User: The target is a response regulator receiver domain protein from Sporocytophaga.

Target sequence: MDQIFVIDDDSISNFLVEKLLVKLNFCKEVKIFTNGLEAYRHLLVSEKLPSLIFLDIDMPVMDGYEFINQLKKSGLDKKIPVLVFTNFNREEEKLRLLGDFKVVQKPLTLEKMQMLFPATAF

Starting binder sequence: MSPGERRRLRRYARQYKRLQDQLFALFQGGDKSPAVLKRQRRILAQMQAVVAESGSEEFRAKQQGSLIGSERYLAEQ

Backbone model:
Amino acid sequence: MDQIFVIDDDSISNFLVEKLLVKLNFCKEVKIFTNGLEAYRHLLVSEKLPSLIFLDIDMPVMDGYEFINQLKKSGLDKKIPVLVFTNFNREEEKLRLLGDFKVVQKPLTLEKMQMLFPATAF
Amino acid sequence: MSPGERRRLRRYARQYKRLQDQLFALFQGGDKSPAVLKRQRRILAQMQAVVAESGSEEFRAKQQGSLIGSERYLAEQ
């Protein structure tokens, strides 16, 4: 993949995701955002869209739910795959109201990447 | 939640954030010497202690992903 956005207010979580993606040589570039508003504003002005977004659904202030709503409103949800991360064992029905997104419990691991991208050699 | 309990938990959250920033800085530094790894494990243990002392299941749940991830990361070093 070319560019991946990681959107999470937890600096340790962001570091761990980035380290794993680099170790796996999964993408050319990781861009980190600590809030959804900053990430969404970047999408609006960028000529290049990320190949994938890793989104923490549990962020405060412009939380992950609001970010997803803005993507849907702009139609970008149909152009950019989104993986939803959570610290909680959330009810699948609650997340289904946001759209057809894959949901992953934190932390991201090699095993989870293998399950999410079975065609990719890791 | 009472105003006093909310104030108490904010104090724990600030303590946790300071430790998290320290651990993050050491992770970014990339120094894998035994002394630095021991310091990283100690900071992680302090973060776990702050969560435990808070007595809040909501606070614990919020931090669990990064705590579990940090434990695995350090175990691989």

All structures and outcomes here are computed predictions, not measurements.

Is binding to the target enhanced by the binder substitution Phe24Arg?

Model: Yes, predicted binding is enhanced. In the binder's first helix, Phe24 lies against target Ser11 and Phe15. Arginine keeps both and also reaches Ile12. Elsewhere, binder Gln28 meets target Phe15, and binder Lys62 forms a salt bridge with target Asp58. A side chain that can pack while offering a polar end may suit this mixed surface. This candidate becomes the baseline.

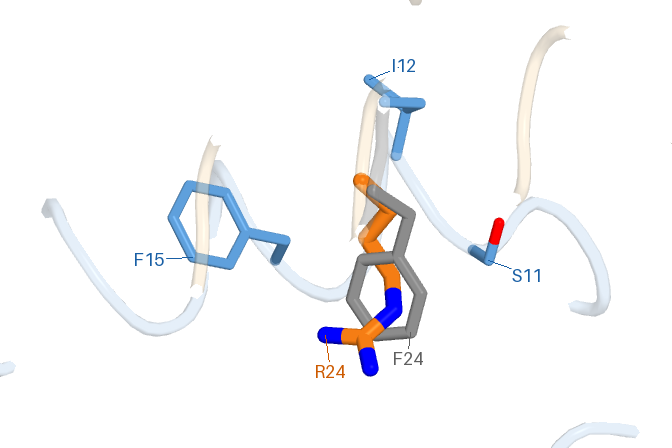
Phe24Arg beside target Ser11, Ile12 and Phe15, with the old side chain gray, the new one orange and target residues blue. Dashes in these pictures mark polar contacts in a single prediction; the text counts only contacts that most of the models share.

User: What is the expected affinity change for Gly65Leu?

Model: A large predicted decrease. Gly65, in the binder's third helix, makes a backbone hydrogen bond to target Asn87. With leucine, the model finds no reliable placement for the binder. Glycine probably allows a close approach that a bulky side chain obstructs.

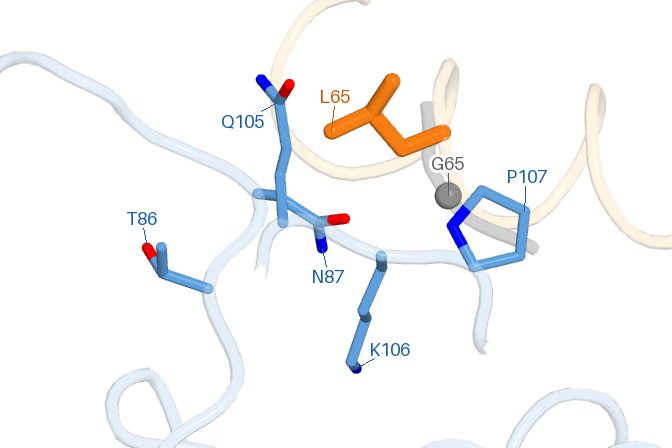
Gly65Leu with target Asn87, Gln105, Lys106 and Pro107.

User: Could Phe27Tyr cost the binder some of its grip?

Model: No, the modelled grip stays as before. Either ring at this first-helix position rests on target Ile12 and Phe15, although binder Gln28 loses touch with Phe15. The ring seems to do the work, with no evident benefit from the hydroxyl, and the baseline keeps Phe27.

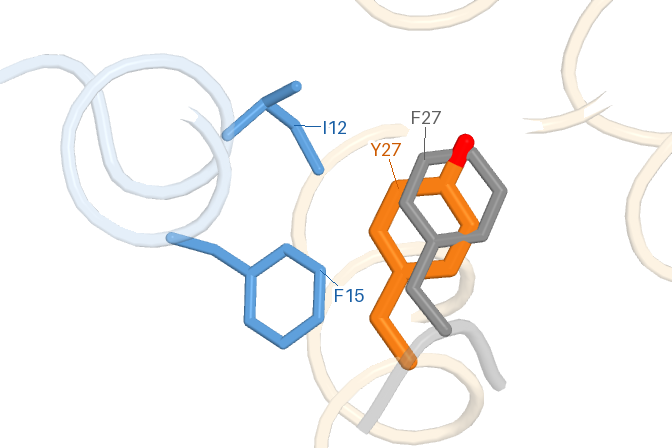
Phe27Tyr next to target Ile12 and Phe15.

User: After Ala61Ser, does binding go down?

Model: No, it is predicted to stay level. Serine sits against target Phe88 from the third helix, just as alanine does, while binder Phe27 drops its contact with target Ile12. A small side chain appears acceptable here whether polar or not. Ala61 stays.

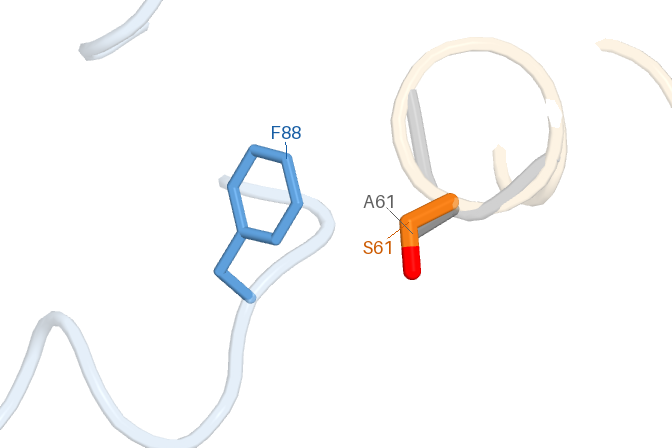
Ala61Ser alongside target Phe88.

User: Claim: Arg60Ala makes a better binder than the baseline. Agree or disagree?

Model: Disagree; the predictions are about equal. Neither residue at this third-helix position touches the target consistently, which probably explains why the charge is dispensable. The hydrogen bond from binder Ser66 to target Asp10 disappears without apparent cost. The baseline is unchanged.

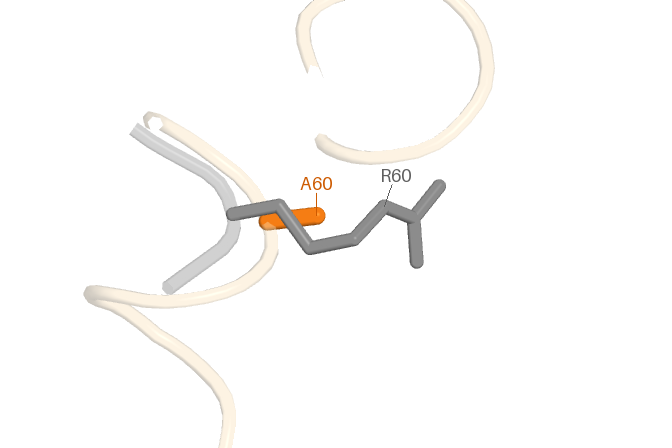
Arg60Ala, with no target residue near enough to be drawn.

User: Does Arg72Gln enhance binding?

Model: No, computed binding is essentially unaltered. Arg72, farther along the third helix, only grazes target Pro107 and Thr109, and glutamine does the same. So marginal a contact seems to have little use for a positive charge. Arg72 remains.

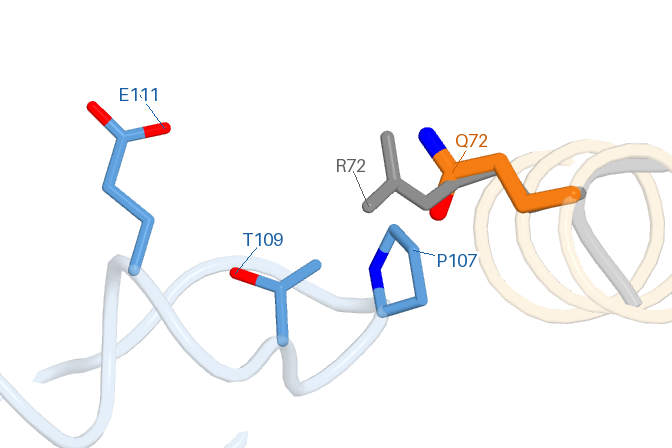
Arg72Gln near target Pro107, Thr109 and Glu111.

User: How is affinity expected to change with Tyr73Ile?

Model: It is predicted to fall sharply. Tyr73, in the third helix, covers target Phe15 and Leu16, and isoleucine still touches both. Binder Ser66 loses its hydrogen bond to target Asp10, while binder Arg24 gains one to the backbone of target Ser11. These changes alone hardly explain the drop, but a broad ring may fit the hydrophobic patch better than a short, branched chain.

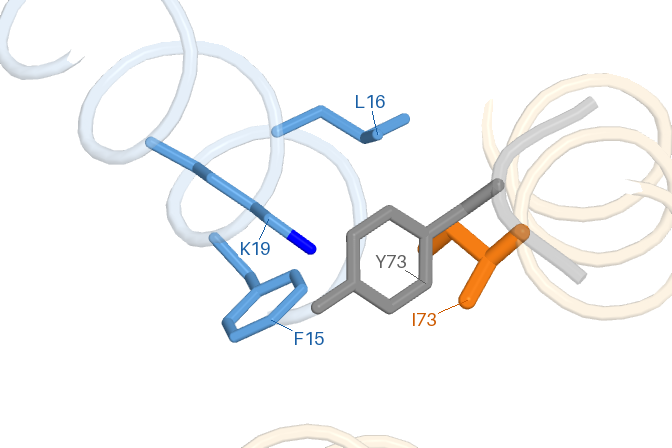
Tyr73Ile with target Phe15, Leu16 and Lys19.

User: Might Lys62Ala loosen the binder's grip?

Model: Yes, the predicted grip loosens greatly. From the third helix, Lys62 lies against target Asp58, forms a salt bridge with it and hydrogen-bonds through the backbone to target Asn87. Alanine retains only the backbone bond. Binder Phe27 also loses target Ile12, and binder Ser66 its bond to target Asp10. Lysine's reach and positive charge likely help anchor the helix beside the acidic Asp58.

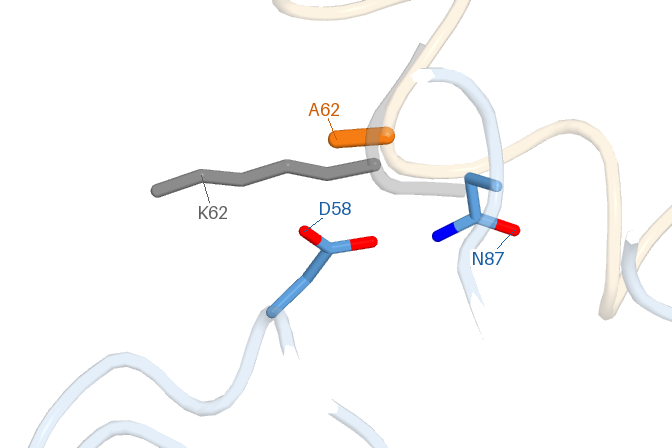
Lys62Ala beside target Asp58 and Asn87.

User: Does binding drop after Ile68Phe?

Model: Yes, it goes down in the model. Ile68, in the third helix, nestles against target Pro107, whereas the larger phenylalanine only brushes it. The salt bridge between binder Lys62 and target Asp58 is also lost. Shape seems to matter more here than extra hydrophobic bulk.

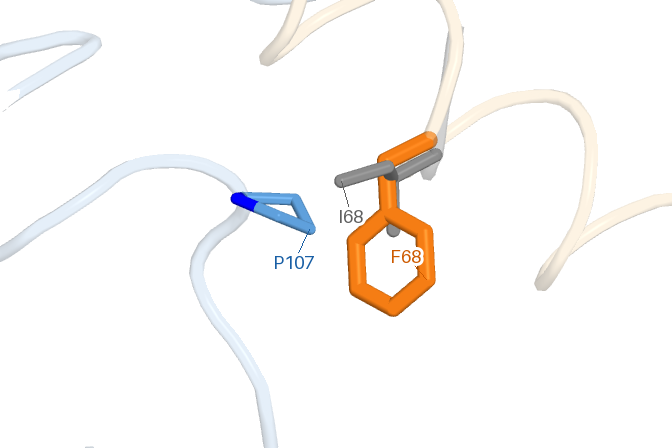
Ile68Phe next to target Pro107.

User: I claim that Arg24Trp improves on the baseline. Do you agree?

Model: I disagree; it is predicted to bind far worse. Arginine fits along target Ser11, Ile12 and Phe15, but tryptophan leaves the complex without a dependable arrangement. Its rigid double ring may be too large for a site that accepts a flexible chain or a single ring.

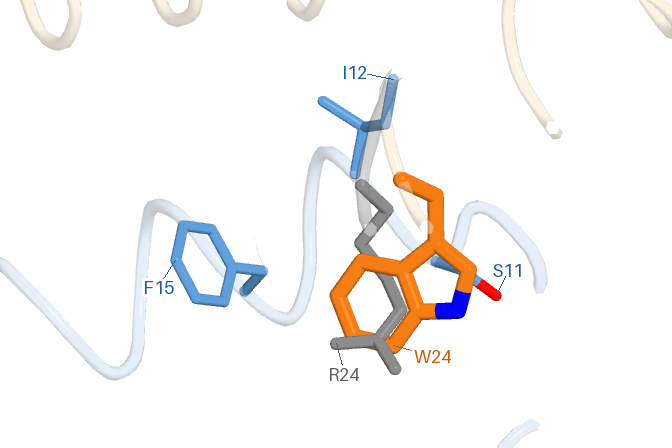
Arg24Trp with target Ser11, Ile12 and Phe15.

User: Is binding enhanced by Gly65Tyr?

Model: No, predicted binding is greatly diminished. Tyrosine reaches target Gln105, Lys106 and Pro107, but the backbone hydrogen bond to target Asn87 is gone, and binder Ser66 no longer rests on target Ile12. The new contacts probably come at the price of displacing the third helix.

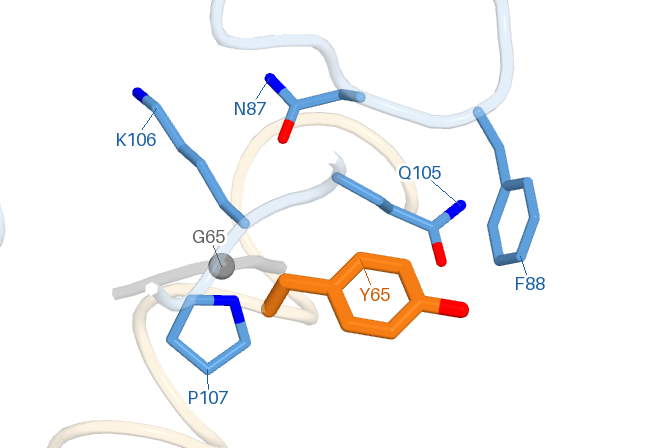
Gly65Tyr among target Asn87, Phe88, Gln105, Lys106 and Pro107.

User: What affinity change should I expect from Leu23Val?

Model: A predicted decrease. Leu23, in the first helix, presses on target Ile12, which the shorter valine scarcely reaches. Binder Ser66 loses both Ile12 and its hydrogen bond to target Asp10, though binder Arg24 gains a bond to target Ser11. Leucine's extra length appears to help enclose Ile12.

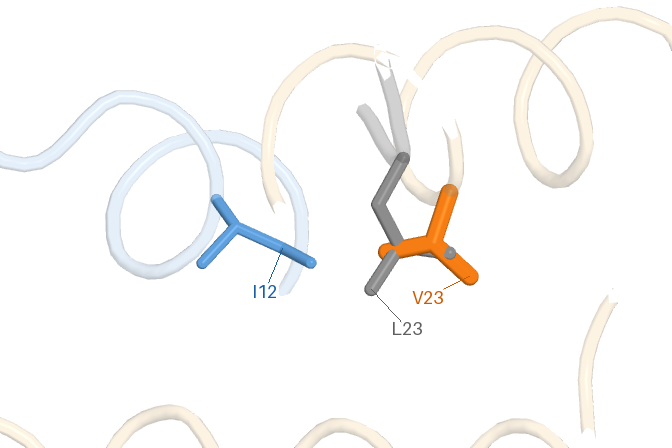
Leu23Val beside target Ile12.

User: Could Arg24Lys cost some grip on the target?

Model: No, the computed grip is much the same. Lysine, also long and positively charged, lies along target Ser11, Ile12 and Phe15 as arginine does. Binder Ser66 loses its contacts with target Asp10 and Ile12, yet the two basic residues look interchangeable. The baseline keeps Arg24.

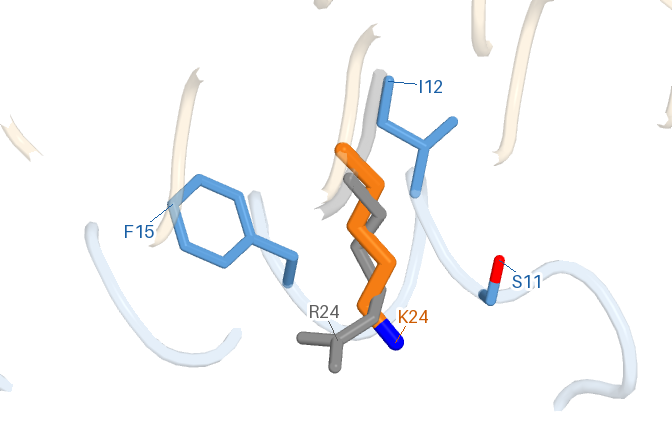
Arg24Lys alongside target Ser11, Ile12 and Phe15.

User: With Arg24His, does binding go down?

Model: No, it is predicted to go up instead. Histidine keeps target Ser11 and Ile12 but gives up Phe15, so added contacts do not explain the gain. A compact, polar ring may suit the space beside Ser11 better than a long chain or a larger, greasier ring. This candidate becomes the baseline.

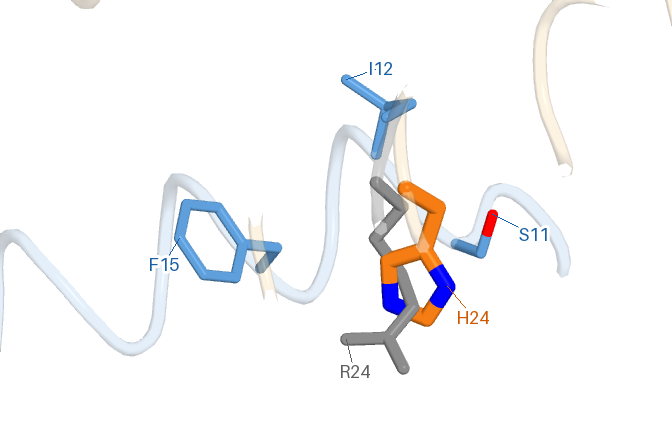
Arg24His with target Ser11, Ile12 and Phe15.

User: Claim: with His24 in place, Gly65Tyr beats the baseline. Agree or disagree?

Model: Disagree; modelled binding is far worse. Tyrosine touches target Asn87, Gln105, Lys106 and Pro107, but again forfeits the backbone hydrogen bond to Asn87. Binder Ser66 comes off target Ile12, and binder Ile68 off Pro107, consistent with the ring wedging the helix away.

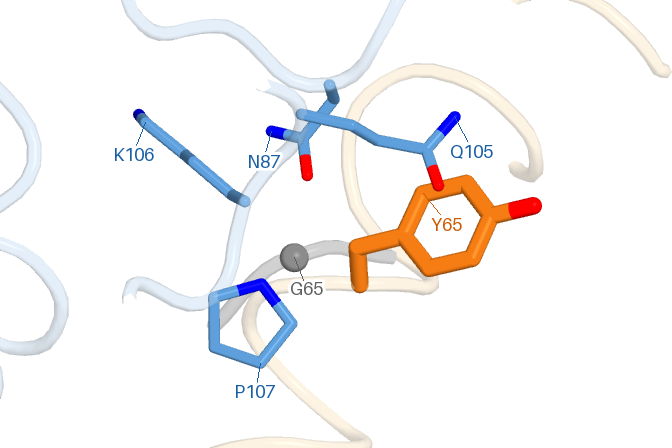
Gly65Tyr near target Asn87, Gln105, Lys106 and Pro107.

User: Does Gln28Met enhance binding?

Model: No, predicted binding is diminished. Both residues lean on target Phe15 from the first helix. Binder Arg72 gains contact with target Thr109, and binder Glu76 a salt bridge with target Lys23, but the bridge from binder Lys62 to target Asp58 breaks. That trade may be unfavorable, though the local contact does not explain why methionine brings it about.

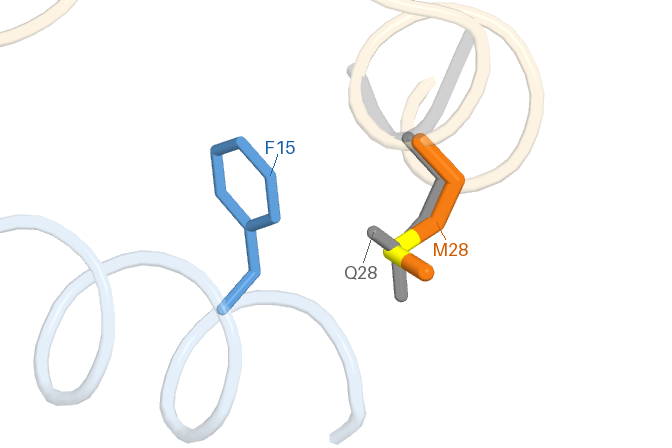
Gln28Met next to target Phe15.

User: What is the expected affinity change for Ser66Val?

Model: None to speak of in the prediction. Ser66, in the third helix, hydrogen-bonds to target Asp10 and touches Ile12. Valine cannot make that bond but contacts both Ile12 and Ser13. Binder Arg72 also meets target Thr109, and binder Glu76 pairs with target Lys23. These gains may offset the lost bond. The baseline keeps Ser66.

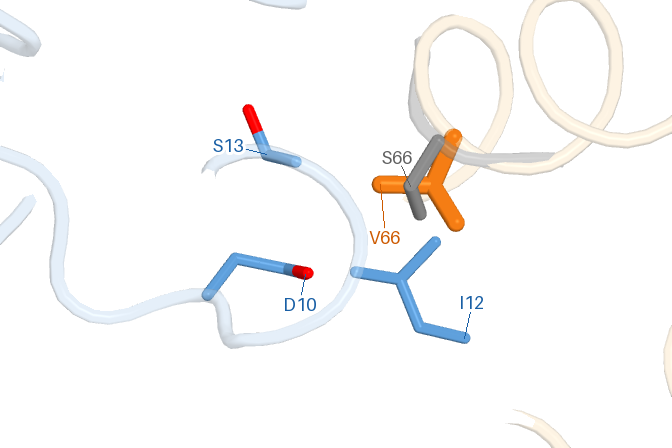
Ser66Val with target Asp10, Ile12 and Ser13.

User: Could Arg72Asn weaken the binder's hold?

Model: No, the predicted hold stays as before. Arginine only skims target Pro107 and Thr109, and the shorter asparagine makes no lasting contact. As with glutamine, the result suggests that this position contributes little. Arg72 remains.

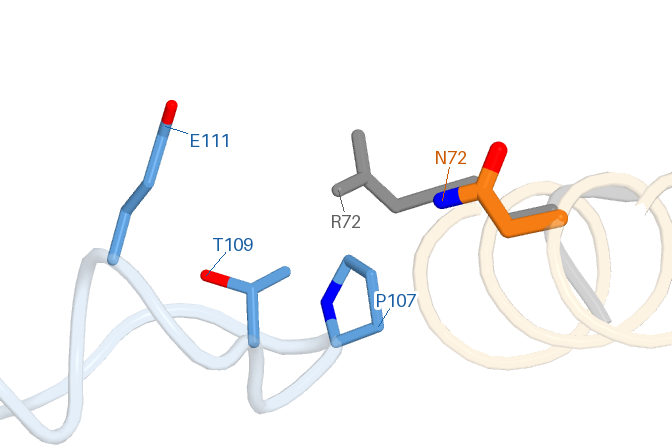
Arg72Asn near target Pro107, Thr109 and Glu111.

User: On the His24 baseline, does Gly65Leu bring binding down?

Model: Yes, predicted binding goes down steeply. Glycine's backbone hydrogen bond to target Asn87 gives way to a complex that the model cannot place with confidence. Leucine and tyrosine each fare badly on both baselines, pointing to a lack of room here.

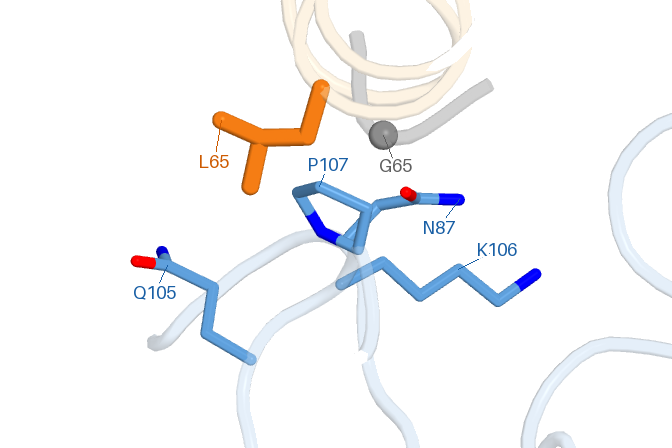
Gly65Leu beside target Asn87, Gln105, Lys106 and Pro107.

User: Which design is best overall, and what does this target want from a binder?

Model: The His24 candidate is best. It differs from the start only by Phe24His, reached by way of arginine, and is predicted to bind far better, with a confidently modelled interface.

Final binder sequence: MSPGERRRLRRYARQYKRLQDQLHALFQGGDKSPAVLKRQRRILAQMQAVVAESGSEEFRAKQQGSLIGSERYLAEQ

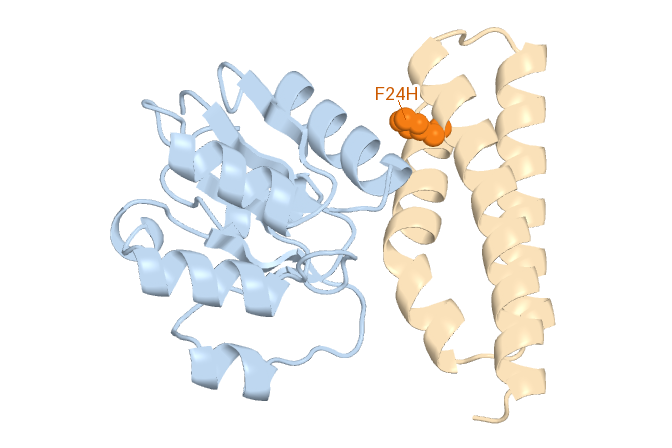
The final complex, with the target pale blue, the binder pale orange and His24, the one changed side chain, as orange spheres.

The predictions favor well-fitted hydrophobic cover for target Ile12, Phe15 and Leu16. On the binder, that means leucine over valine at 23, phenylalanine or tyrosine at 27, and tyrosine over isoleucine at 73. At 24, beside target Ser11 and Ile12, histidine leads, followed by arginine or lysine and then phenylalanine. Glutamine is preferred to methionine at 28. Binder Gln20 hydrogen-bonds to target Asp10 and touches Ile12, but its importance is untested.

Along the binder's third helix, the predictions favor Lys62 for its salt bridge to target Asp58, Gly65 for a close backbone approach to target Asn87, and Ile68 against target Pro107. Binder positions 60, 61, 66 and 72 tolerate the substitutions tried. The changes to avoid are bulk at 65, tryptophan at 24, phenylalanine at 68, and shortening the side chains at 23, 62 or 73.